# Nanobody edits against Halobacillus adenosylcobinamide kinase

Target, adenosylcobinamide kinase from Halobacillus: MDFITGGAHNGKLAWALQHYEGEAAVIRQRNAFDKGAASLVIVDQVETMIGERNDAQKFFQKLMDWERDNDVRQLVFIGTDITSGIVPMEAKDRKWRDDVGFQYQQFMKDAEAVYRIWFGIPQQIK

Starting nanobody, numbered sequentially along the chain: QVQLQESGGGLVQPGGSLRLSCAASGSVSGIEISGWYRQPPGKQREWVATIDDIDQTWYADSVKGRFAISRDNAKNTVYLQMNDLKPEDTAVYYCNALVNNWLSWGQGTQVTVSS

Predicted starting complex, target first:
Amino acid sequence: MDFITGGAHNGKLAWALQHYEGEAAVIRQRNAFDKGAASLVIVDQVETMIGERNDAQKFFQKLMDWERDNDVRQLVFIGTDITSGIVPMEAKDRKWRDDVGFQYQQFMKDAEAVYRIWFGIPQQIK
Amino acid sequence: QVQLQESGGGLVQPGGSLRLSCAASGSVSGIEISGWYRQPPGKQREWVATIDDIDQTWYADSVKGRFAISRDNAKNTVYLQMNDLKPEDTAVYYCNALVNNWLSWGQGTQVTVSS
């Protein structure tokens, strides 16, 4: 599994589609899990999933198990860096920011490669 | 279900120009991200250019300044304008497009640059 992060509108998904080959399914916040015959699955906007889904961690683990079950499968998580900038005033938004930070630390530990995209420029940081 | 069809390939002399088109048909809700790729004879497919839904563009170093990607949302079509063509640009050109959270590929169009 690989992890891609960076600021909003920095071209993270566009870069992922350039870098990873094959037919891909892109999964976002409310999608049913439907990979079809795809060998490449890109989970975009994972920070939003963490905020909106009680089952986000189980969902991520299910996808990692799917990748592990077949050598031709590839899984990519994409998340916007939301930990920079002004601390939110509301407690629920601070909790969300903290939850995303913890999950990103876990992605960085588990990933084979980690990329940060800065205005379309990829930087491999693991 | 979305289908992509490339067109505009052909034989051209070095220094010439071609415009490739990639038309999306079927249940098209809009093109989110689209790209052009090429496979030179006997080589692996390589990335050429990408355009996103806010018209940000990216190019491979080998084509910067010579190629321009664009799109027409009303026609669900993506274009590759290729100028100052060189023999090394000879390849089968493929488009892809992300539509309805699925990445689809076209069948390819041949571009041959030869004197």

All structures and outcomes here come from computed predictions, not from measurements.

1. N101W and W102M, both in CDR3, are predicted to destabilize the complex severely. In the starting design, N101 pairs its backbone with the target's strand residue V26 and hydrogen-bonds to target R28, while W102 rests against target A25 and A38. The variant cannot be placed reliably, and the effects of the two edits cannot be separated.

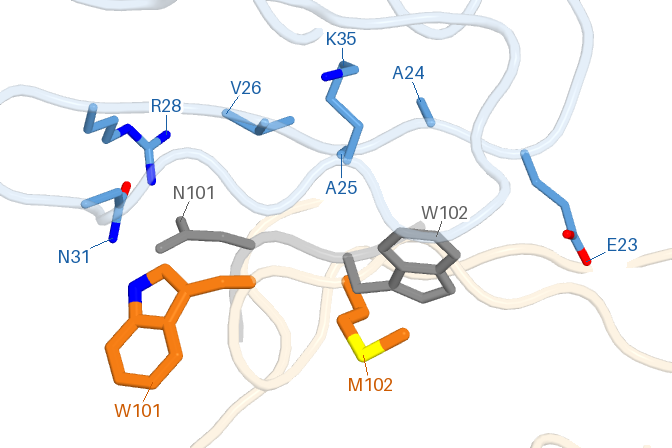
N101W and W102M overlaid on the earlier pose near target A25, V26 and R28, with old side chains gray, new ones orange and target residues blue. These views use one predicted model apiece and draw its polar contacts as dashes; the text goes by what most predictions agree on, which may be fewer bonds.

2. With W102R alone, predicted affinity is lower. The tryptophan packs against target A25 and A38, whereas the arginine only grazes them and the nearby loop at D34 to G36. Binder N101 also loses its hydrogen bond to target R28. In this setting, the flexible side chain appears to find no firm contact to replace those of the ring.

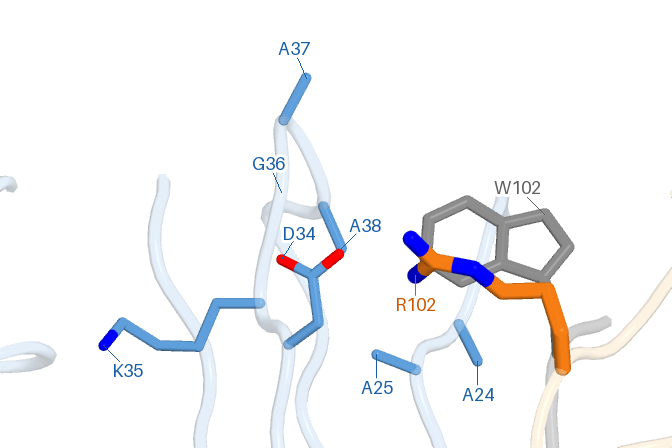
W102R with target A24, A25 and D34 to A38.

3. T50V in CDR2, together with N101D and L103W in CDR3, sends computed binding sharply down. T50 originally just brushes target A14 and Q18. L103 does more, packing on target L17 and A24 and pairing with the A24 backbone, close to where N101 holds V26. No dependable pose emerges, so the loss belongs to the three edits as a group.

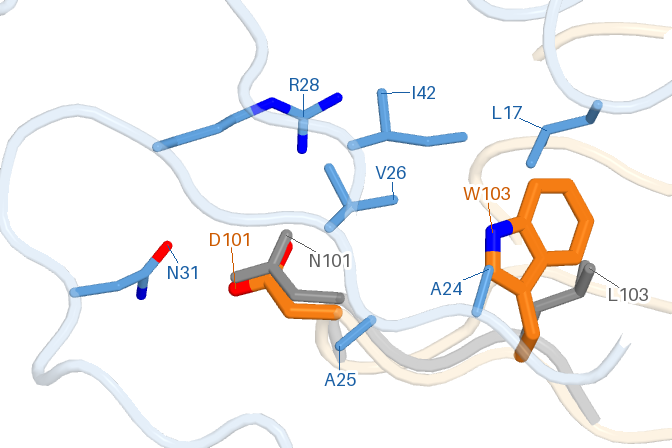
L103W and N101D overlaid on the earlier pose near target L17, A24, V26 and R28.

4. W58F in CDR2 and L103Y are predicted to impair binding. The smaller ring at 58 retains none of the tryptophan's steady contacts with target G11, A14 and G120. Y103 keeps the leucine's contacts, adding a hydrogen bond to the target L17 backbone, and binder W102 and S104 now meet target E23. However, framework Y37 loses its own bond to that backbone and N101 lets go of target R28, so the gains come at a price.

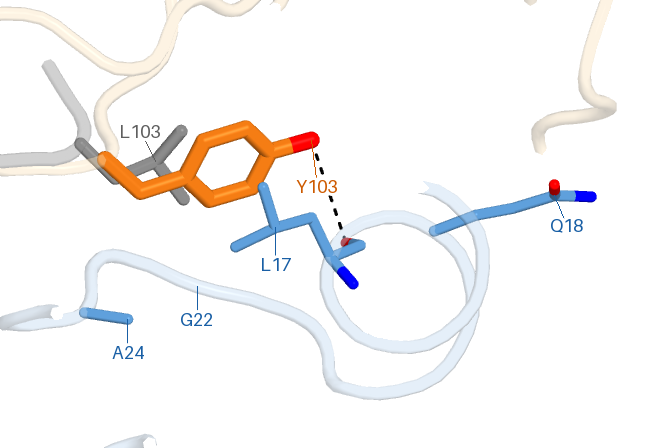
L103Y with target L17, Q18, G22 and A24.

5. After T50E and Q56Y in CDR2, the modelled interface deteriorates greatly. Both original residues touch the target only lightly, T50 at A14 and Q18, and Q56 at H9. The variant has no trustworthy pose. A charge beside the target helix or a bulky ring by H9 could be hard to accommodate, but neither edit is tested alone.

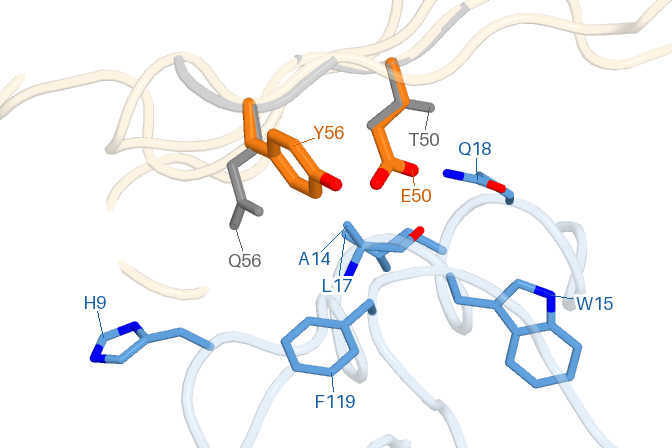
T50E and Q56Y overlaid on the earlier pose near target H9, A14 and Q18.

6. L98F in CDR3 makes predicted affinity much lower. L98 lies against both L17 on the target helix and V26 on its strand, a hydrophobic link between the two. With phenylalanine, the binder's position becomes uncertain. Since the replacement is also nonpolar, the site seems to depend on the shape of the side chain.

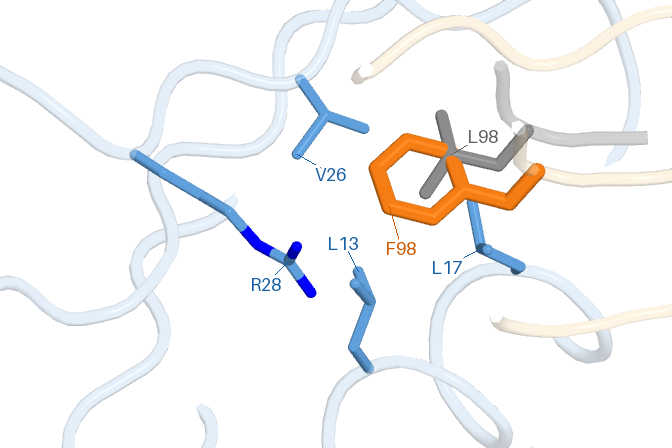
L98F with target L13, L17, V26 and R28.

7. The pair E32Y in CDR1 and T50Q is predicted to destabilize the complex greatly. Tyrosine cannot make the salt bridge that E32 forms with target R28, and glutamine lengthens a side chain that skims target A14 and Q18. Either change could matter, and no reliable pose is available to distinguish them.

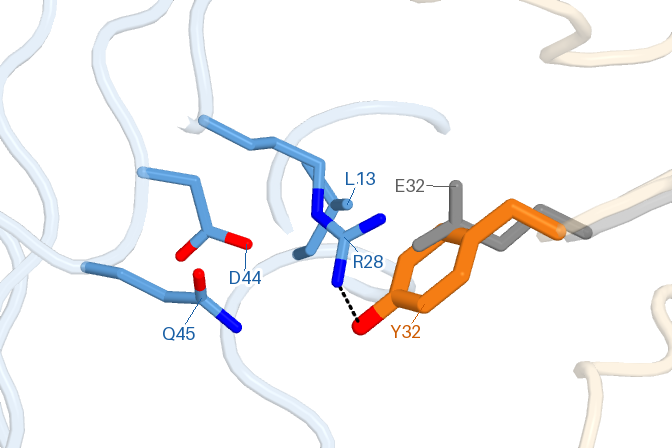
E32Y with target L13, R28, D44 and Q45.

8. Computed binding goes down steeply with N101P and L103M, leaving no credible arrangement of the two chains. Both original residues make backbone hydrogen bonds to the target, N101 with V26 and L103 with A24. Proline lacks an amide hydrogen and restricts the backbone, so it may disrupt this pairing, although methionine could share the responsibility.

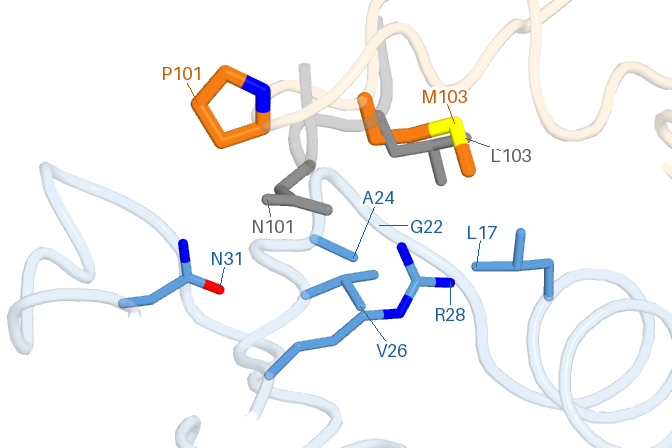
L103M and N101P overlaid on the earlier pose near target L17, A24, V26 and R28.

9. The modelled interface deteriorates with I54D in CDR2. Isoleucine makes only a glancing contact with target H9, and aspartate makes no lasting one. Binder L103 also stops packing on target L17. These small changes do not clearly explain the result.

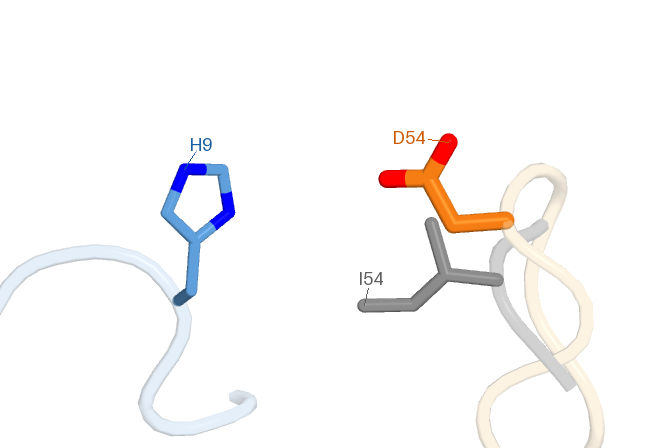
I54D with target H9.

10. L98M is predicted to impair binding severely. In place of leucine's packing on target L17 and V26, the model finds no secure pose. Methionine is close to leucine in size but unbranched and more flexible. Taken with step 6, this suggests that the site favors leucine's compact, branched shape over hydrophobicity alone.

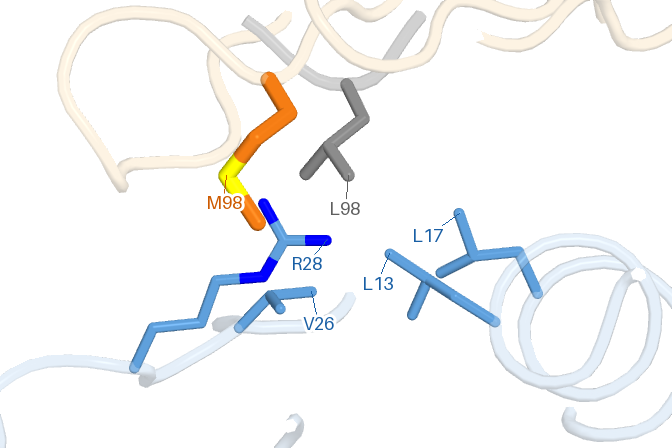
L98M with target L13, L17, V26 and R28.

11. Predicted affinity is lower with E32K. The salt bridge to target R28 disappears, the lysine finds no steady partner, and binder L98 loses its packing on target L17. A likely reason is that the edit removes the countercharge for R28 and puts a like charge nearby.

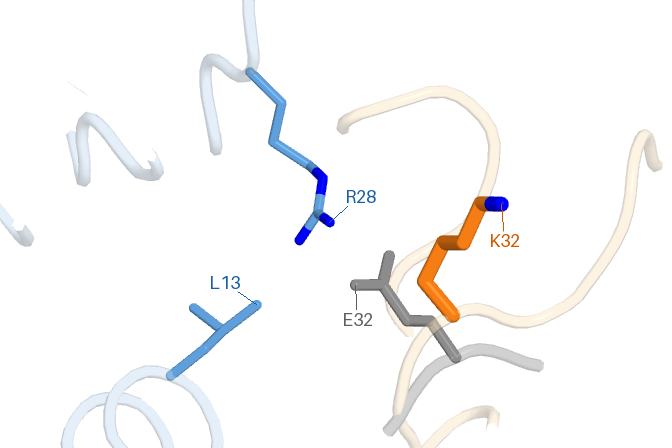
E32K with target L13 and R28.

12. N101R brings computed binding down. The backbone pairing with target V26 survives, but the hydrogen bond to target R28 is lost, as is the contact between binder L98 and target L17. Arginine is probably a poor neighbor for R28, as lysine seems to be in step 11. The starting design remains the running best.

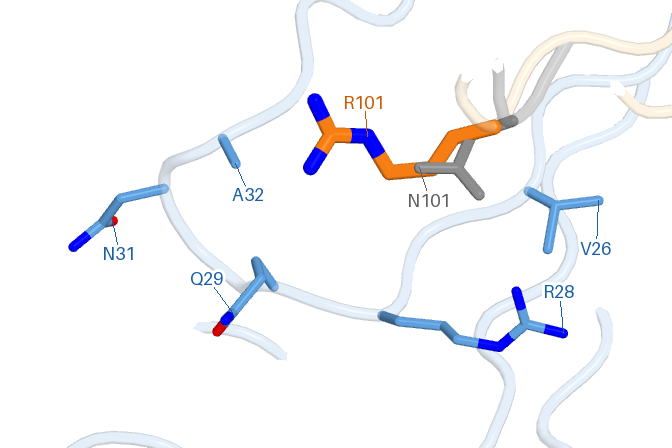
N101R with target V26, R28 and N31.

13. L103Q is predicted to stabilize the complex. Glutamine preserves the packing and backbone pairing at target A24, adds a further hydrogen bond to that residue's backbone, and packs on target E23, while the contact with target L17 becomes less consistent. An amide seems well suited to this loop, where it can reach exposed backbone groups that a leucine side chain cannot hydrogen-bond to. The variant becomes the running best.

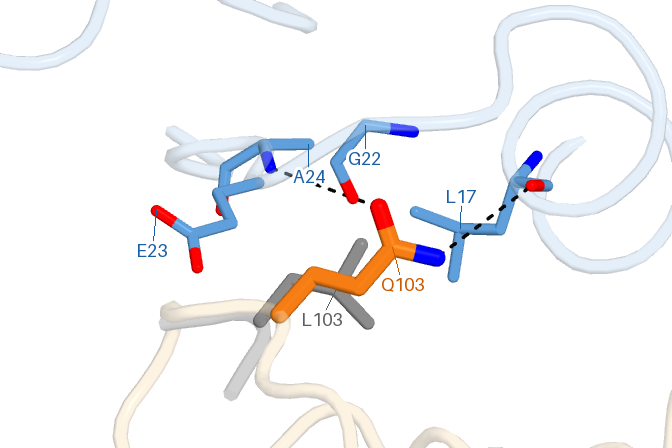
L103Q with target L17, G22, E23 and A24.

14. Adding W58F and W102R makes predicted affinity higher. F58 packs on target G120, where the tryptophan in the running best lies on G11 and A14. R102 gives up target A38 but holds A25 and hydrogen-bonds to the backbone of target K35. Both edits appear earlier in variants that fare worse (steps 2 and 4), so their value seems to depend on context, perhaps on Q103 or on each other. Both are carried forward.

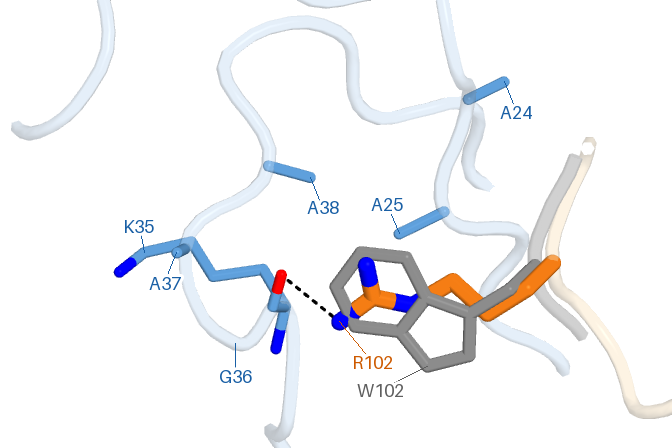
W102R with target A24, A25, K35 and A38.

15. With E32D, D53E in CDR2 and the reversal Q103L, the modelled interface deteriorates markedly. D32 keeps the salt bridge to target R28, and position 53 has no steady contact before or after. L103 merely packs on target A24, losing the glutamine's contact with E23 and its packing and hydrogen bond at L17, along with the bonds to A24. Binder F58 gains target A14, but L98 loses L17, and N101 loses its packing on V26 and its bond to R28. A cost from removing glutamine would agree with step 13, though the other edits may contribute.

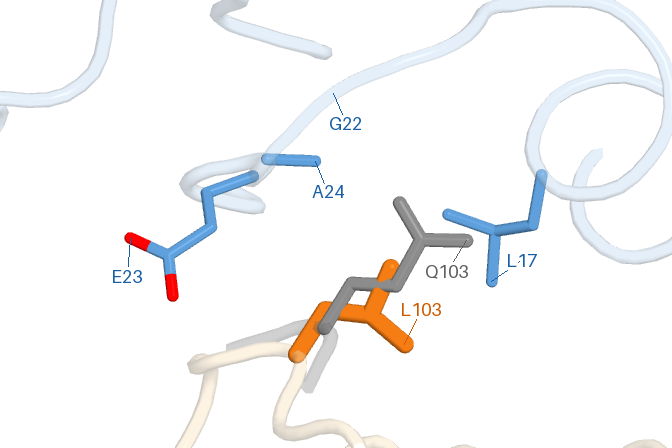
Q103L with target L17, G22, E23 and A24.

16. E32Q and S34G in CDR1, combined with D53E, are predicted to improve binding. Q32 only brushes target R28, and the salt bridge passes to E53, which reaches the arginine where D53 has no steady contact. Neither serine nor glycine at binder position 34 engages the target. Binder Y37 gains packing on target E21, while N101 loses its bond to R28. E53 makes no such bridge alongside D32 in step 15, so the two acids may compete for R28. No edit can be credited alone, and all three are kept.

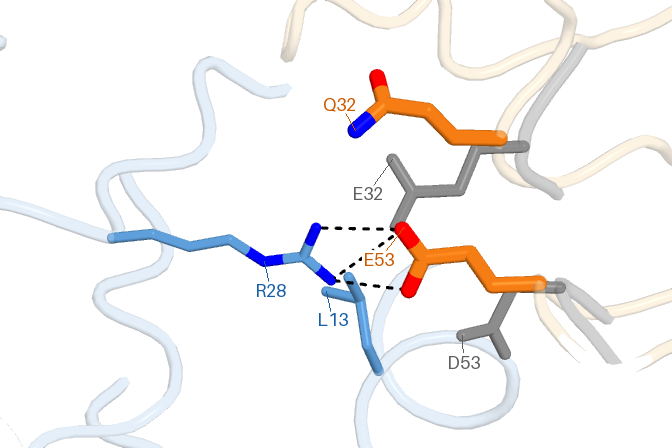
E32Q and D53E with target L13 and R28.

The design from step 16 is the best overall, with a confidently modelled interface and much better predicted binding than the start. It carries E32Q, S34G, D53E, W58F, W102R and L103Q.

Final nanobody: QVQLQESGGGLVQPGGSLRLSCAASGSVSGIQIGGWYRQPPGKQREWVATIDEIDQTFYADSVKGRFAISRDNAKNTVYLQMNDLKPEDTAVYYCNALVNNRQSWGQGTQVTVSS

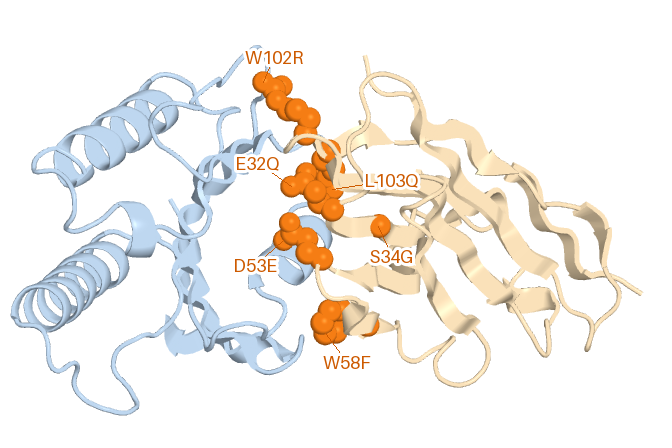
The whole final complex, with the target pale blue, the binder pale orange and side chains that differ from the start as orange spheres.

The predictions favor a binder that covers the target helix with nonpolar side chains and pairs its CDR3 backbone with target A24 and V26. Binder I33 packs on target L13, A14 and L17, and W47 on Q18, although neither is varied. L98 links target L17 and V26 and is best left as leucine. In CDR3, the preferred residues are asparagine at 101 and glutamine at 103. With Q103 and F58 present, arginine suits 102, packing on target A25 and bonding to the loop backbone, at D34 in the final model.

Target R28 appears to want an acidic partner, supplied from binder position 32 or 53. Around the edges, binder I54 and Q56 meet target H9, F58 meets G120, Y37 meets E21, and W105 meets G22 and E23.

The predictions argue against positive charge at binder positions 32 and 101, aspartate at 54, and phenylalanine or methionine at 98. Every variant that replaces T50 also fares far worse, though always with other edits present, so keeping threonine is the cautious choice.